Designing a minibinder against a CheX-like domain

The site on this chemotaxis phosphatase CheX-like domain-containing protein from Planctomycetales posed a mixed chemical problem: nonpolar helical surface lay among charged side chains and exposed backbone. A binder had to cover the former without stranding the latter. All structures and binding effects here were estimates from a predictive model, not measurements.

Target: MTDKAVLPNAQHVNRIVVGLFGDEAIARANPKPVEFGPNTVVVKYADDNSQVQRLVVCDVAFANNAGAALTMISPGVVADAIKANDVPDNILDNFREVMNIFVNIFQDTGHGHLVLGGIDLPTKEKDESTAKALAEPVGRADFEVVVPRYGTGRITLLAC

Starting binder: NRNEKMIRFLMRQFEFIFERFGEDPEIFRRLMELMEELRELRDRRASLDDYFKLLKKIRAVVQ

A model of the two together, with the target as the first chain:
Amino acid sequence: MTDKAVLPNAQHVNRIVVGLFGDEAIARANPKPVEFGPNTVVVKYADDNSQVQRLVVCDVAFANNAGAALTMISPGVVADAIKANDVPDNILDNFREVMNIFVNIFQDTGHGHLVLGGIDLPTKEKDESTAKALAEPVGRADFEVVVPRYGTGRITLLAC
Amino acid sequence: NRNEKMIRFLMRQFEFIFERFGEDPEIFRRLMELMEELRELRDRRASLDDYFKLLKKIRAVVQ
Repeated sequence: MTDKAVLPNAQHVNRIVVGLFGDEAIARANPKPVEFGPNTVVVKYADDNSQVQRLVVCDVAFANNAGAALTMISPGVVADAIKANDVPDNILDNFREVMNIFVNIFQDTGHGHLVLGGIDLPTKEKDESTAKALAEPVGRADFEVVVPRYGTGRITLLAC
Repeated sequence: NRNEKMIRFLMRQFEFIFERFGEDPEIFRRLMELMEELRELRDRRASLDDYFKLLKKIRAVVQ
């Protein structure tokens, strides 16, 4: 058995989300996977051999909500960024810090050591390995995440 | 330390709150107490959940 089919469930994701964003934050499984659209952000996690093993694929809403929460950036700024299909640099820097912690959902469910290997914003042309993982993942789990004061975004966990 | 990234995350949260609110003497005092709590958690190699509890306390300072 390989570990690439083992993905966190809603309870695992909810624990990290509540820890990061507070007791009112919610992560819930989404039973209907959706096609990745033009608002897609790709977070890449690599092993010690620099091989990408896990992705967190999210919309710009999640990236902005999660990043803004760290430094109480106003919900109006977040709403404008989402409408513009953008993650401004200050929010992106915060989001990167969030995703450095978020990796724990994979390590806590049995995967070995992983590090943040990069974040691809919607405008970035995906390299071949990323595009293949998005099209043909060996495991997939979809969630909605509510970040208090900001709103709902979507995340998808992919095993490569 | 497997939680080194979380410790750095917390240090950045302290930095943010000190920069924005640190001239308030009560906030300053409360944050100094919480920074000591972080040191104690690091010394005993506390769990990720313990660090999340500290994060909740830090946010409560500026509610």

The 63-residue binder met the target through helices 1 and 3. Each mutant was made from, and compared with, the best design so far, called the template. Mutated positions belonged to the binder, and the residues they touched to the target.

R12K/Q13Y altered helix 1, where R12 lay against target E97 and Q13 hydrogen-bonded to the L70 backbone. The predicted interaction was weaker than the template's, and the mutant was dropped. K12 gained a salt bridge to E97, while Y13 traded the hydrogen bond for nonpolar contact. These contacts did not clearly explain the decline.

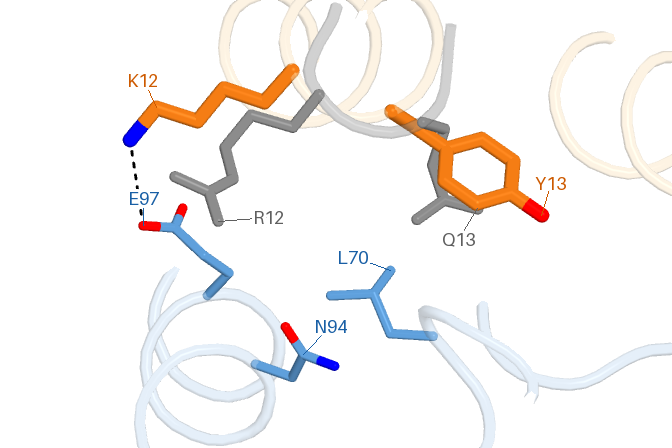
R12K/Q13Y near target L70, N94 and E97, with old side chains gray, new ones orange and target residues blue. The close-ups each come from a single predicted structure, whose polar contacts are dashed; the text counts only contacts that most of the models share.

D49Y/L55Q/K56Q changed helix 3, where D49 and K56 formed salt bridges with target R15 and D23, and L55 touched L20. Modelled association was strongly disfavored. Y49 merely rested on R15, Q55 grazed the surface, and Q56 reached the V18 backbone. Losing the charge pairs probably outweighed that new hydrogen bond.

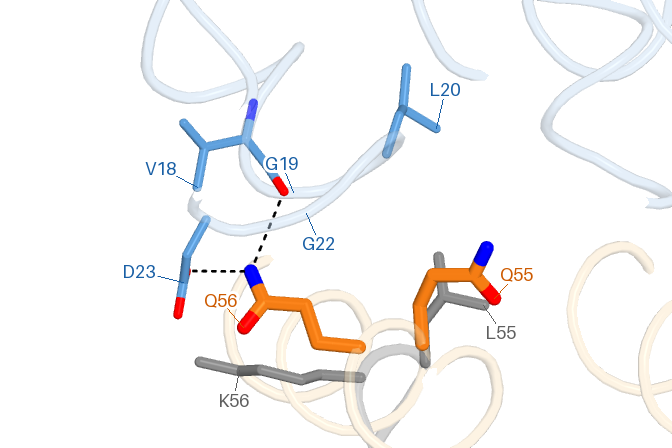
K56Q and L55Q beside target V18, G19, L20, G22 and D23.

F9Y/F16A replaced F9, which sat among target L20, L70, E97 and I101, and F16, which covered T71 and M72. Binding was predicted to improve, and this became the template. Y9 touched V98 instead of I101, A16 kept only T71, and binder R8 gained a salt bridge to E97. Helix 1 may have seated better, though neither mutation could be credited alone.

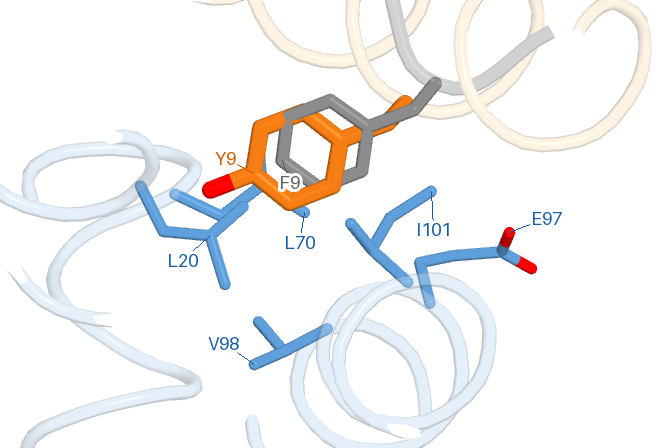
F9Y among target L20, L70, E97, V98 and I101.

R12E/D49R/R59S removed R12, now hydrogen-bonded to target N94 and the D93 backbone, D49, paired with R15, and R59, bonded to the L20 backbone. The variant was expected to be far less able to bind. Its pose changed, with E12 near E97 and neither R49 nor S59 holding a steady contact. Putting like charges where they would repel was a likely cause.

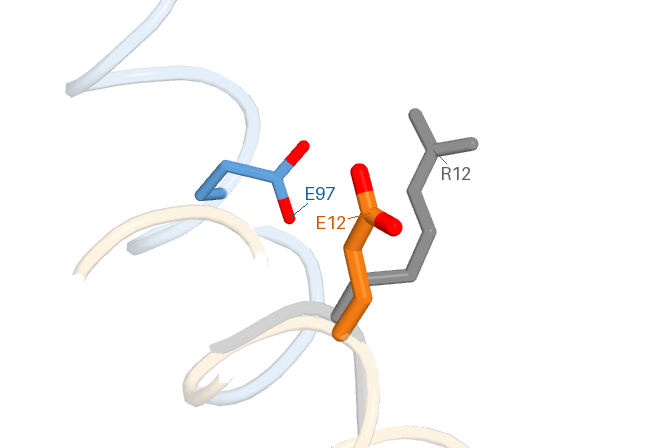
R12E near target E97, with the old binder laid onto the new pose.

In R20Y/D49W/F52I, the old R20 had hydrogen-bonded to the target M72 backbone, D49 had paired with R15, and F52 had spanned I16, G19, L20 and I101. The computed interaction was much weaker. Y20 kept only nonpolar contact, W49 leaned on R15 and I16, and I52 reached just G19. Isoleucine apparently could not fill the ring's place, and the salt bridge was gone too.

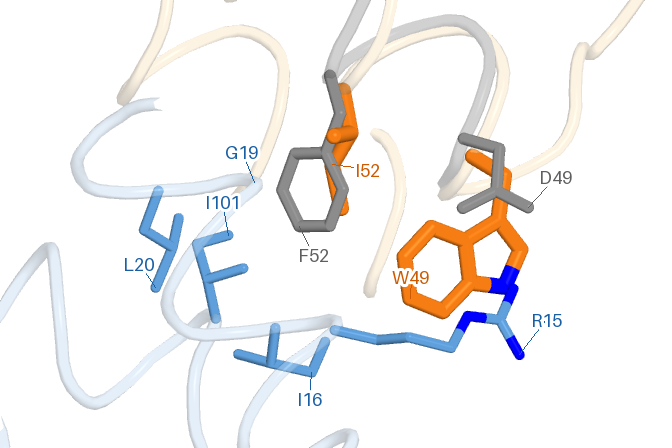
F52I and D49W with target R15, I16, G19, L20 and I101.

R12K/R20K shortened the arginines touching target L70, T71, D93 and N94 from position 12, and M72 from position 20. Predicted association was favored, and both lysines were carried forward. K12 retained L70 and the N94 hydrogen bond, and K20 still lay on M72. Since backbone hydrogen bonds were lost, the contacts did not explain the gain.

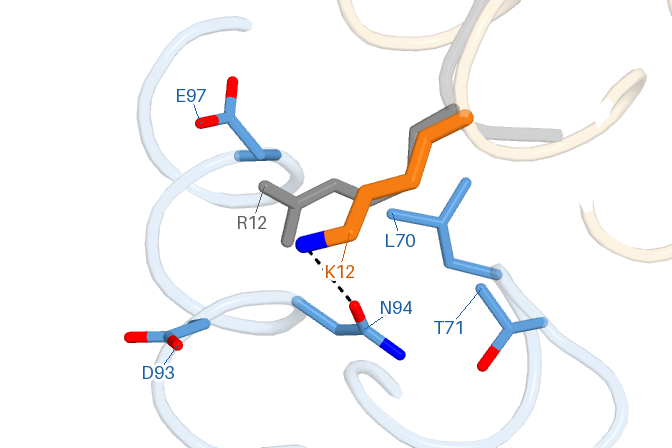
R12K with target L70, T71, D93, N94 and E97.

K5H/Q13Y replaced K5, which rested on target N100, and Q13, bonded to the L70 backbone. Binding was predicted to stay about the same, so the template stood. H5 kept N100, and Y13 lay against L70. The ring's packing may have offset the missing hydrogen bond here.

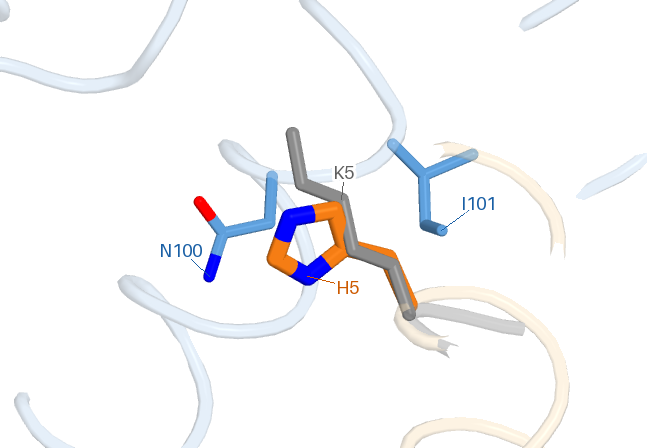
K5H beside target N100 and I101.

Y9W/L48Y enlarged Y9, nestled among target L20, L70, E97 and V98, and L48, which touched N104. The variant was modelled as far less able to bind. No reliable pose emerged, so new contacts could not be read. Crowding was plausible, but could have arisen at either position.

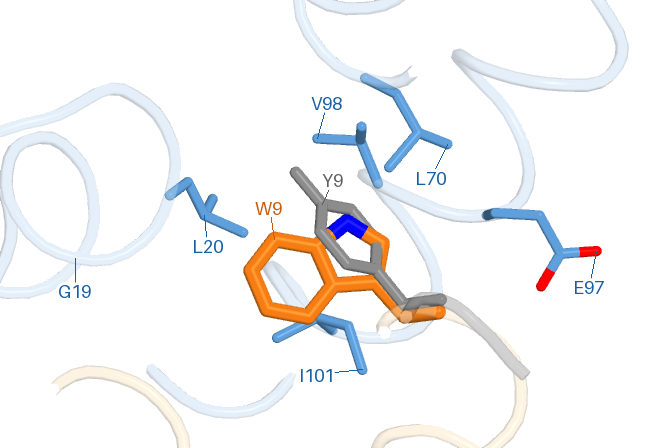
Y9W with target G19, L20, L70, E97, V98 and I101.

D49G/L55H removed the partner of target R15 and a leucine that now only brushed G19 and L20. The predicted interaction was far weaker. The binder shifted pose, and neither new residue held a steady contact. Glycine offered no charge and tends to loosen helices, either of which could have unseated helix 3.

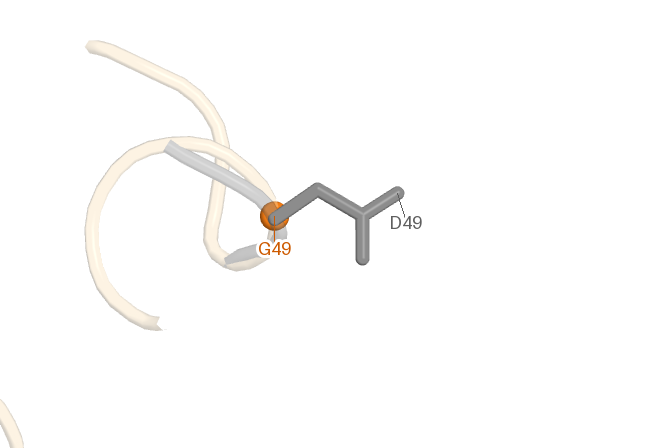
D49G, with the old binder laid onto the new pose and no target residue close enough to draw.

Q13L/K20M/R59I put nonpolar residues where Q13 bonded to the target L70 backbone, K20 touched M72, and R59 bonded to the G19 and L20 backbone. Computed association was heavily disfavored. L13, M20 and I59 touched L70, M72 and F21 respectively, but the hydrogen bonds vanished, as did binder D49's salt bridge. Since position 13 had tolerated losing its bond, suspicion fell more on R59I.

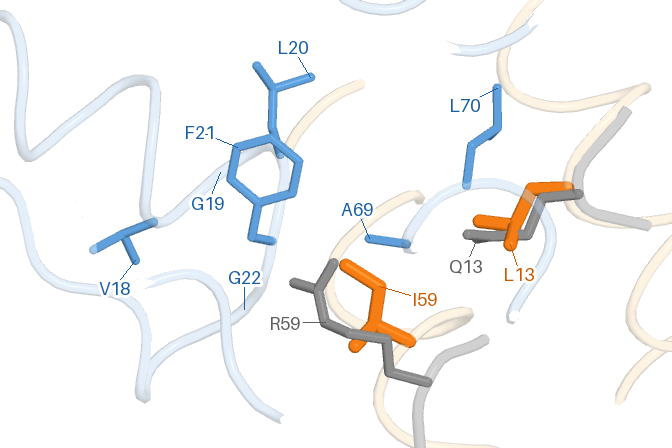
R59I and Q13L with target V18 through G22, A69 and L70.

K5H/Q13Y/A16V changed the residues contacting target N100, the L70 backbone and T71. Expected binding remained about level, leaving the template unchanged. H5 kept N100, and Y13 and V16 both reached M72, but binder F52 lost I101. Gains on one helix perhaps balanced a loss on the other.

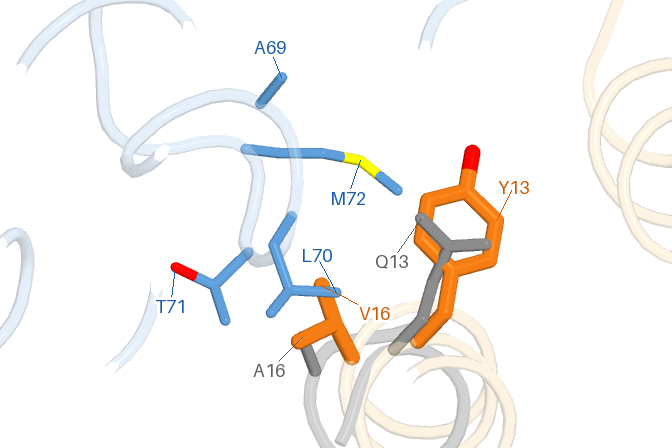
A16V and Q13Y beside target A69, L70, T71 and M72.

K5H/E26D combined the swap beside target N100 with one in helix 2, where E26 had no steady contact. The variant was predicted to bind about as well, and was not kept. H5 touched N100 and D26 stayed clear of the target, suggesting that histidine alone changed little.

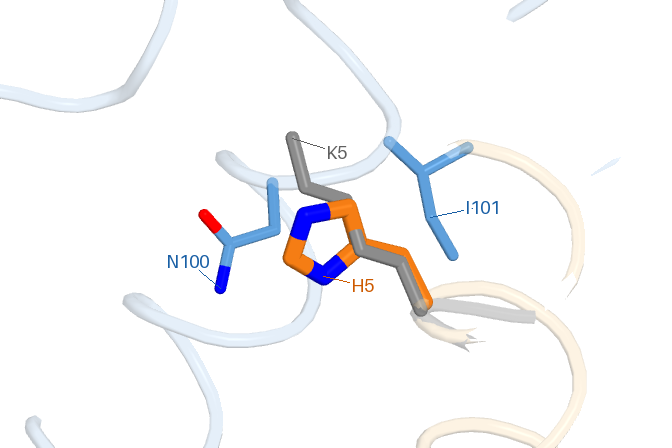
K5H next to target N100 and I101.

K5H/Q13K/I17A altered the residues touching target N100, the L70 backbone and M72. The modelled interaction was stronger, making this the template. H5 kept N100, and K13 lay along L70 while hydrogen-bonding to the backbone of both A69 and L70. A17 largely withdrew from M72, which binder F21 now touched. Lysine's flexible chain and charged tip plausibly suited the exposed carbonyls, but its effect was not separated from that of I17A.

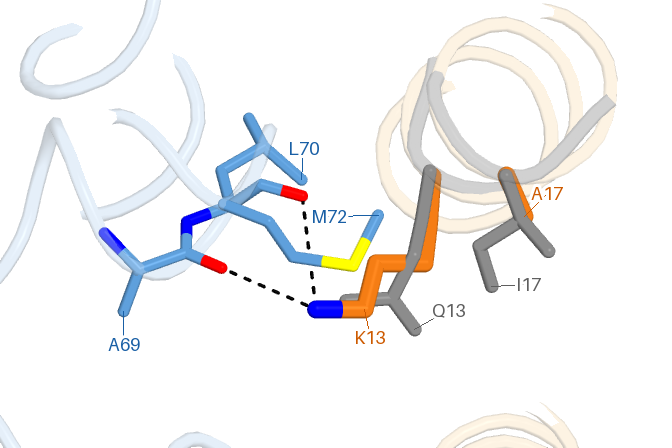
Q13K and I17A with target A69, L70 and M72.

F21L/L48F/F52K replaced F21 on target M72, L48 on N104, and F52 on the patch around L20 and I101. Predicted association was strongly disfavored. The pose changed, and none of the new residues made steady contact. Placing a charge against that nonpolar patch was probably costly, although the other mutations may have contributed.

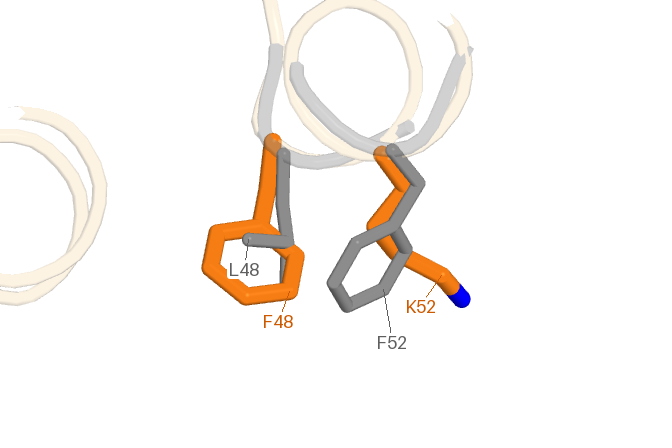
F52K and L48F, with the old binder laid onto the new pose and no target residue close enough to draw.

K13Y/F28R exchanged the lysine bonded to the target A69 and L70 backbone, and a helix 2 residue without steady contact. Binding was expected to change little, and the template stayed. Y13 covered L70 and M72, binder F21 lost M72, and R28 remained off the interface. Packing again seemed able to substitute for hydrogen bonding at position 13.

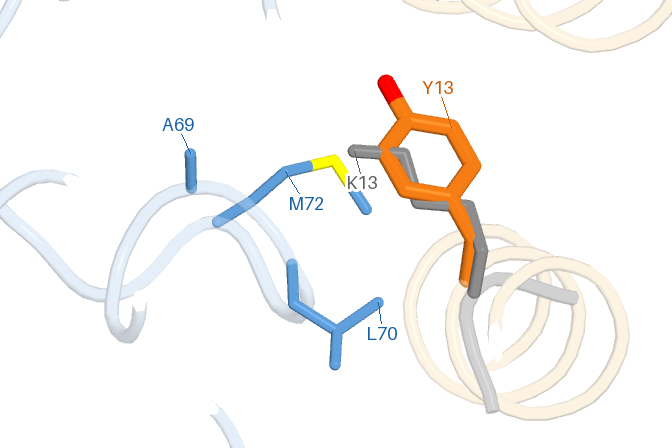
K13Y beside target A69, L70 and M72.

K12L/Q63L replaced K12, which touched target L70 and T71 and bonded to N94, and the terminal Q63, which rested on M72. The variant was computed to be about equally able to bind, and was not adopted. L12 kept only L70, while L63 moved to R149. The N94 hydrogen bond thus appeared dispensable.

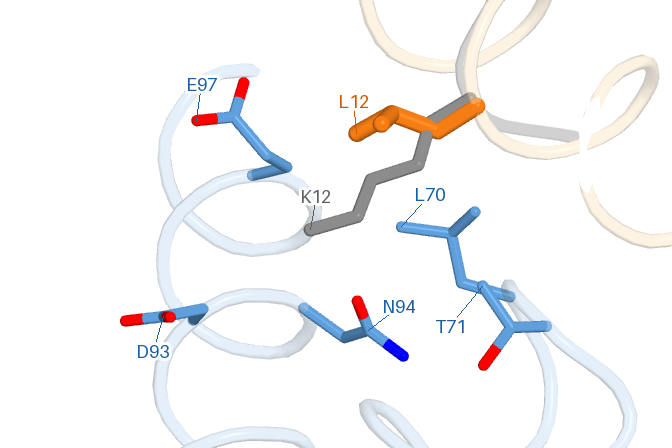
K12L with target L70, T71, D93, N94 and E97.

V61A/Q63A trimmed V61, which had no steady contact, and Q63, on target M72. The predicted interaction roughly matched the template's, which was retained. Neither alanine held the target, so these positions probably contributed little.

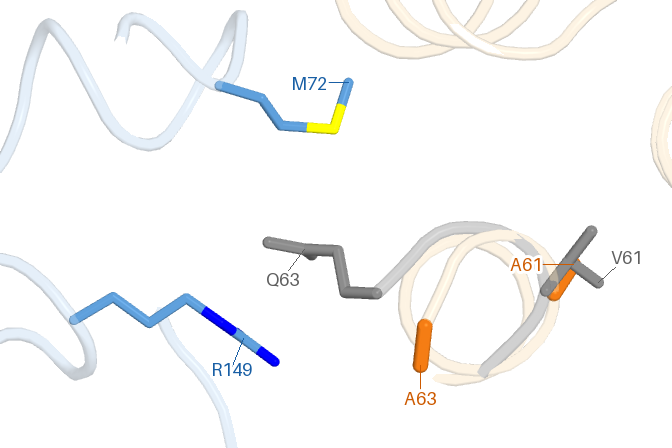
Q63A and V61A near target M72 and R149.

The best design carried K5H/F9Y/R12K/Q13K/F16A/I17A/R20K, all in helix 1. It had a confidently modelled interface and was predicted to bind far better than the start.

Final binder: NRNEHMIRYLMKKFEAAFEKFGEDPEIFRRLMELMEELRELRDRRASLDDYFKLLKKIRAVVQ

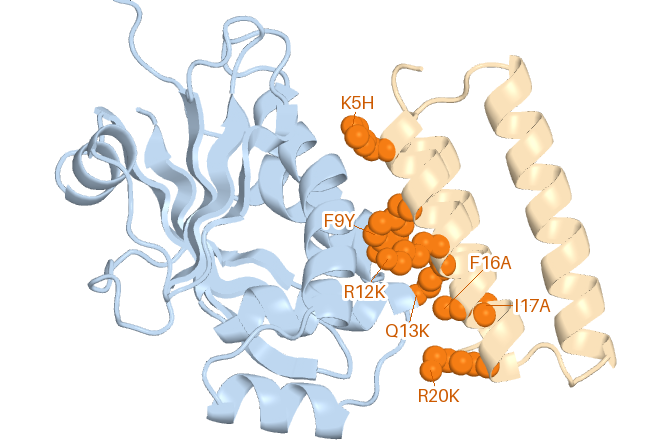
The final complex, with the target pale blue, the binder pale orange and side chains differing from the start as orange spheres.

For this target, the predictions favored a nonpolar center with matched polar edges. The center wanted binder F52 across target I16, G19, L20 and I101, and Y9 among L20, L70, E97, V98 and I101, flanked by binder M6, L48 and L55. The edges wanted an acid at 49 for target R15, bases at 8 and 56 for E97 and D23, and arginine at 59 for the L20 backbone. Along target A69 to M72, lysines at 12, 13 and 20 with alanines at 16 and 17 were favored, though leucine at 12 or tyrosine at 13 did about as well. Positions 5, 26, 28, 61 and 63 looked permissive.

Because mutations came in groups, individual blame remained an inference. Still, the predictions argued against removing the acid at 49, the aromatic ring at 52 or the arginine at 59, against adding bulk at 9 and 48 together, and against placing an acid beside target E97.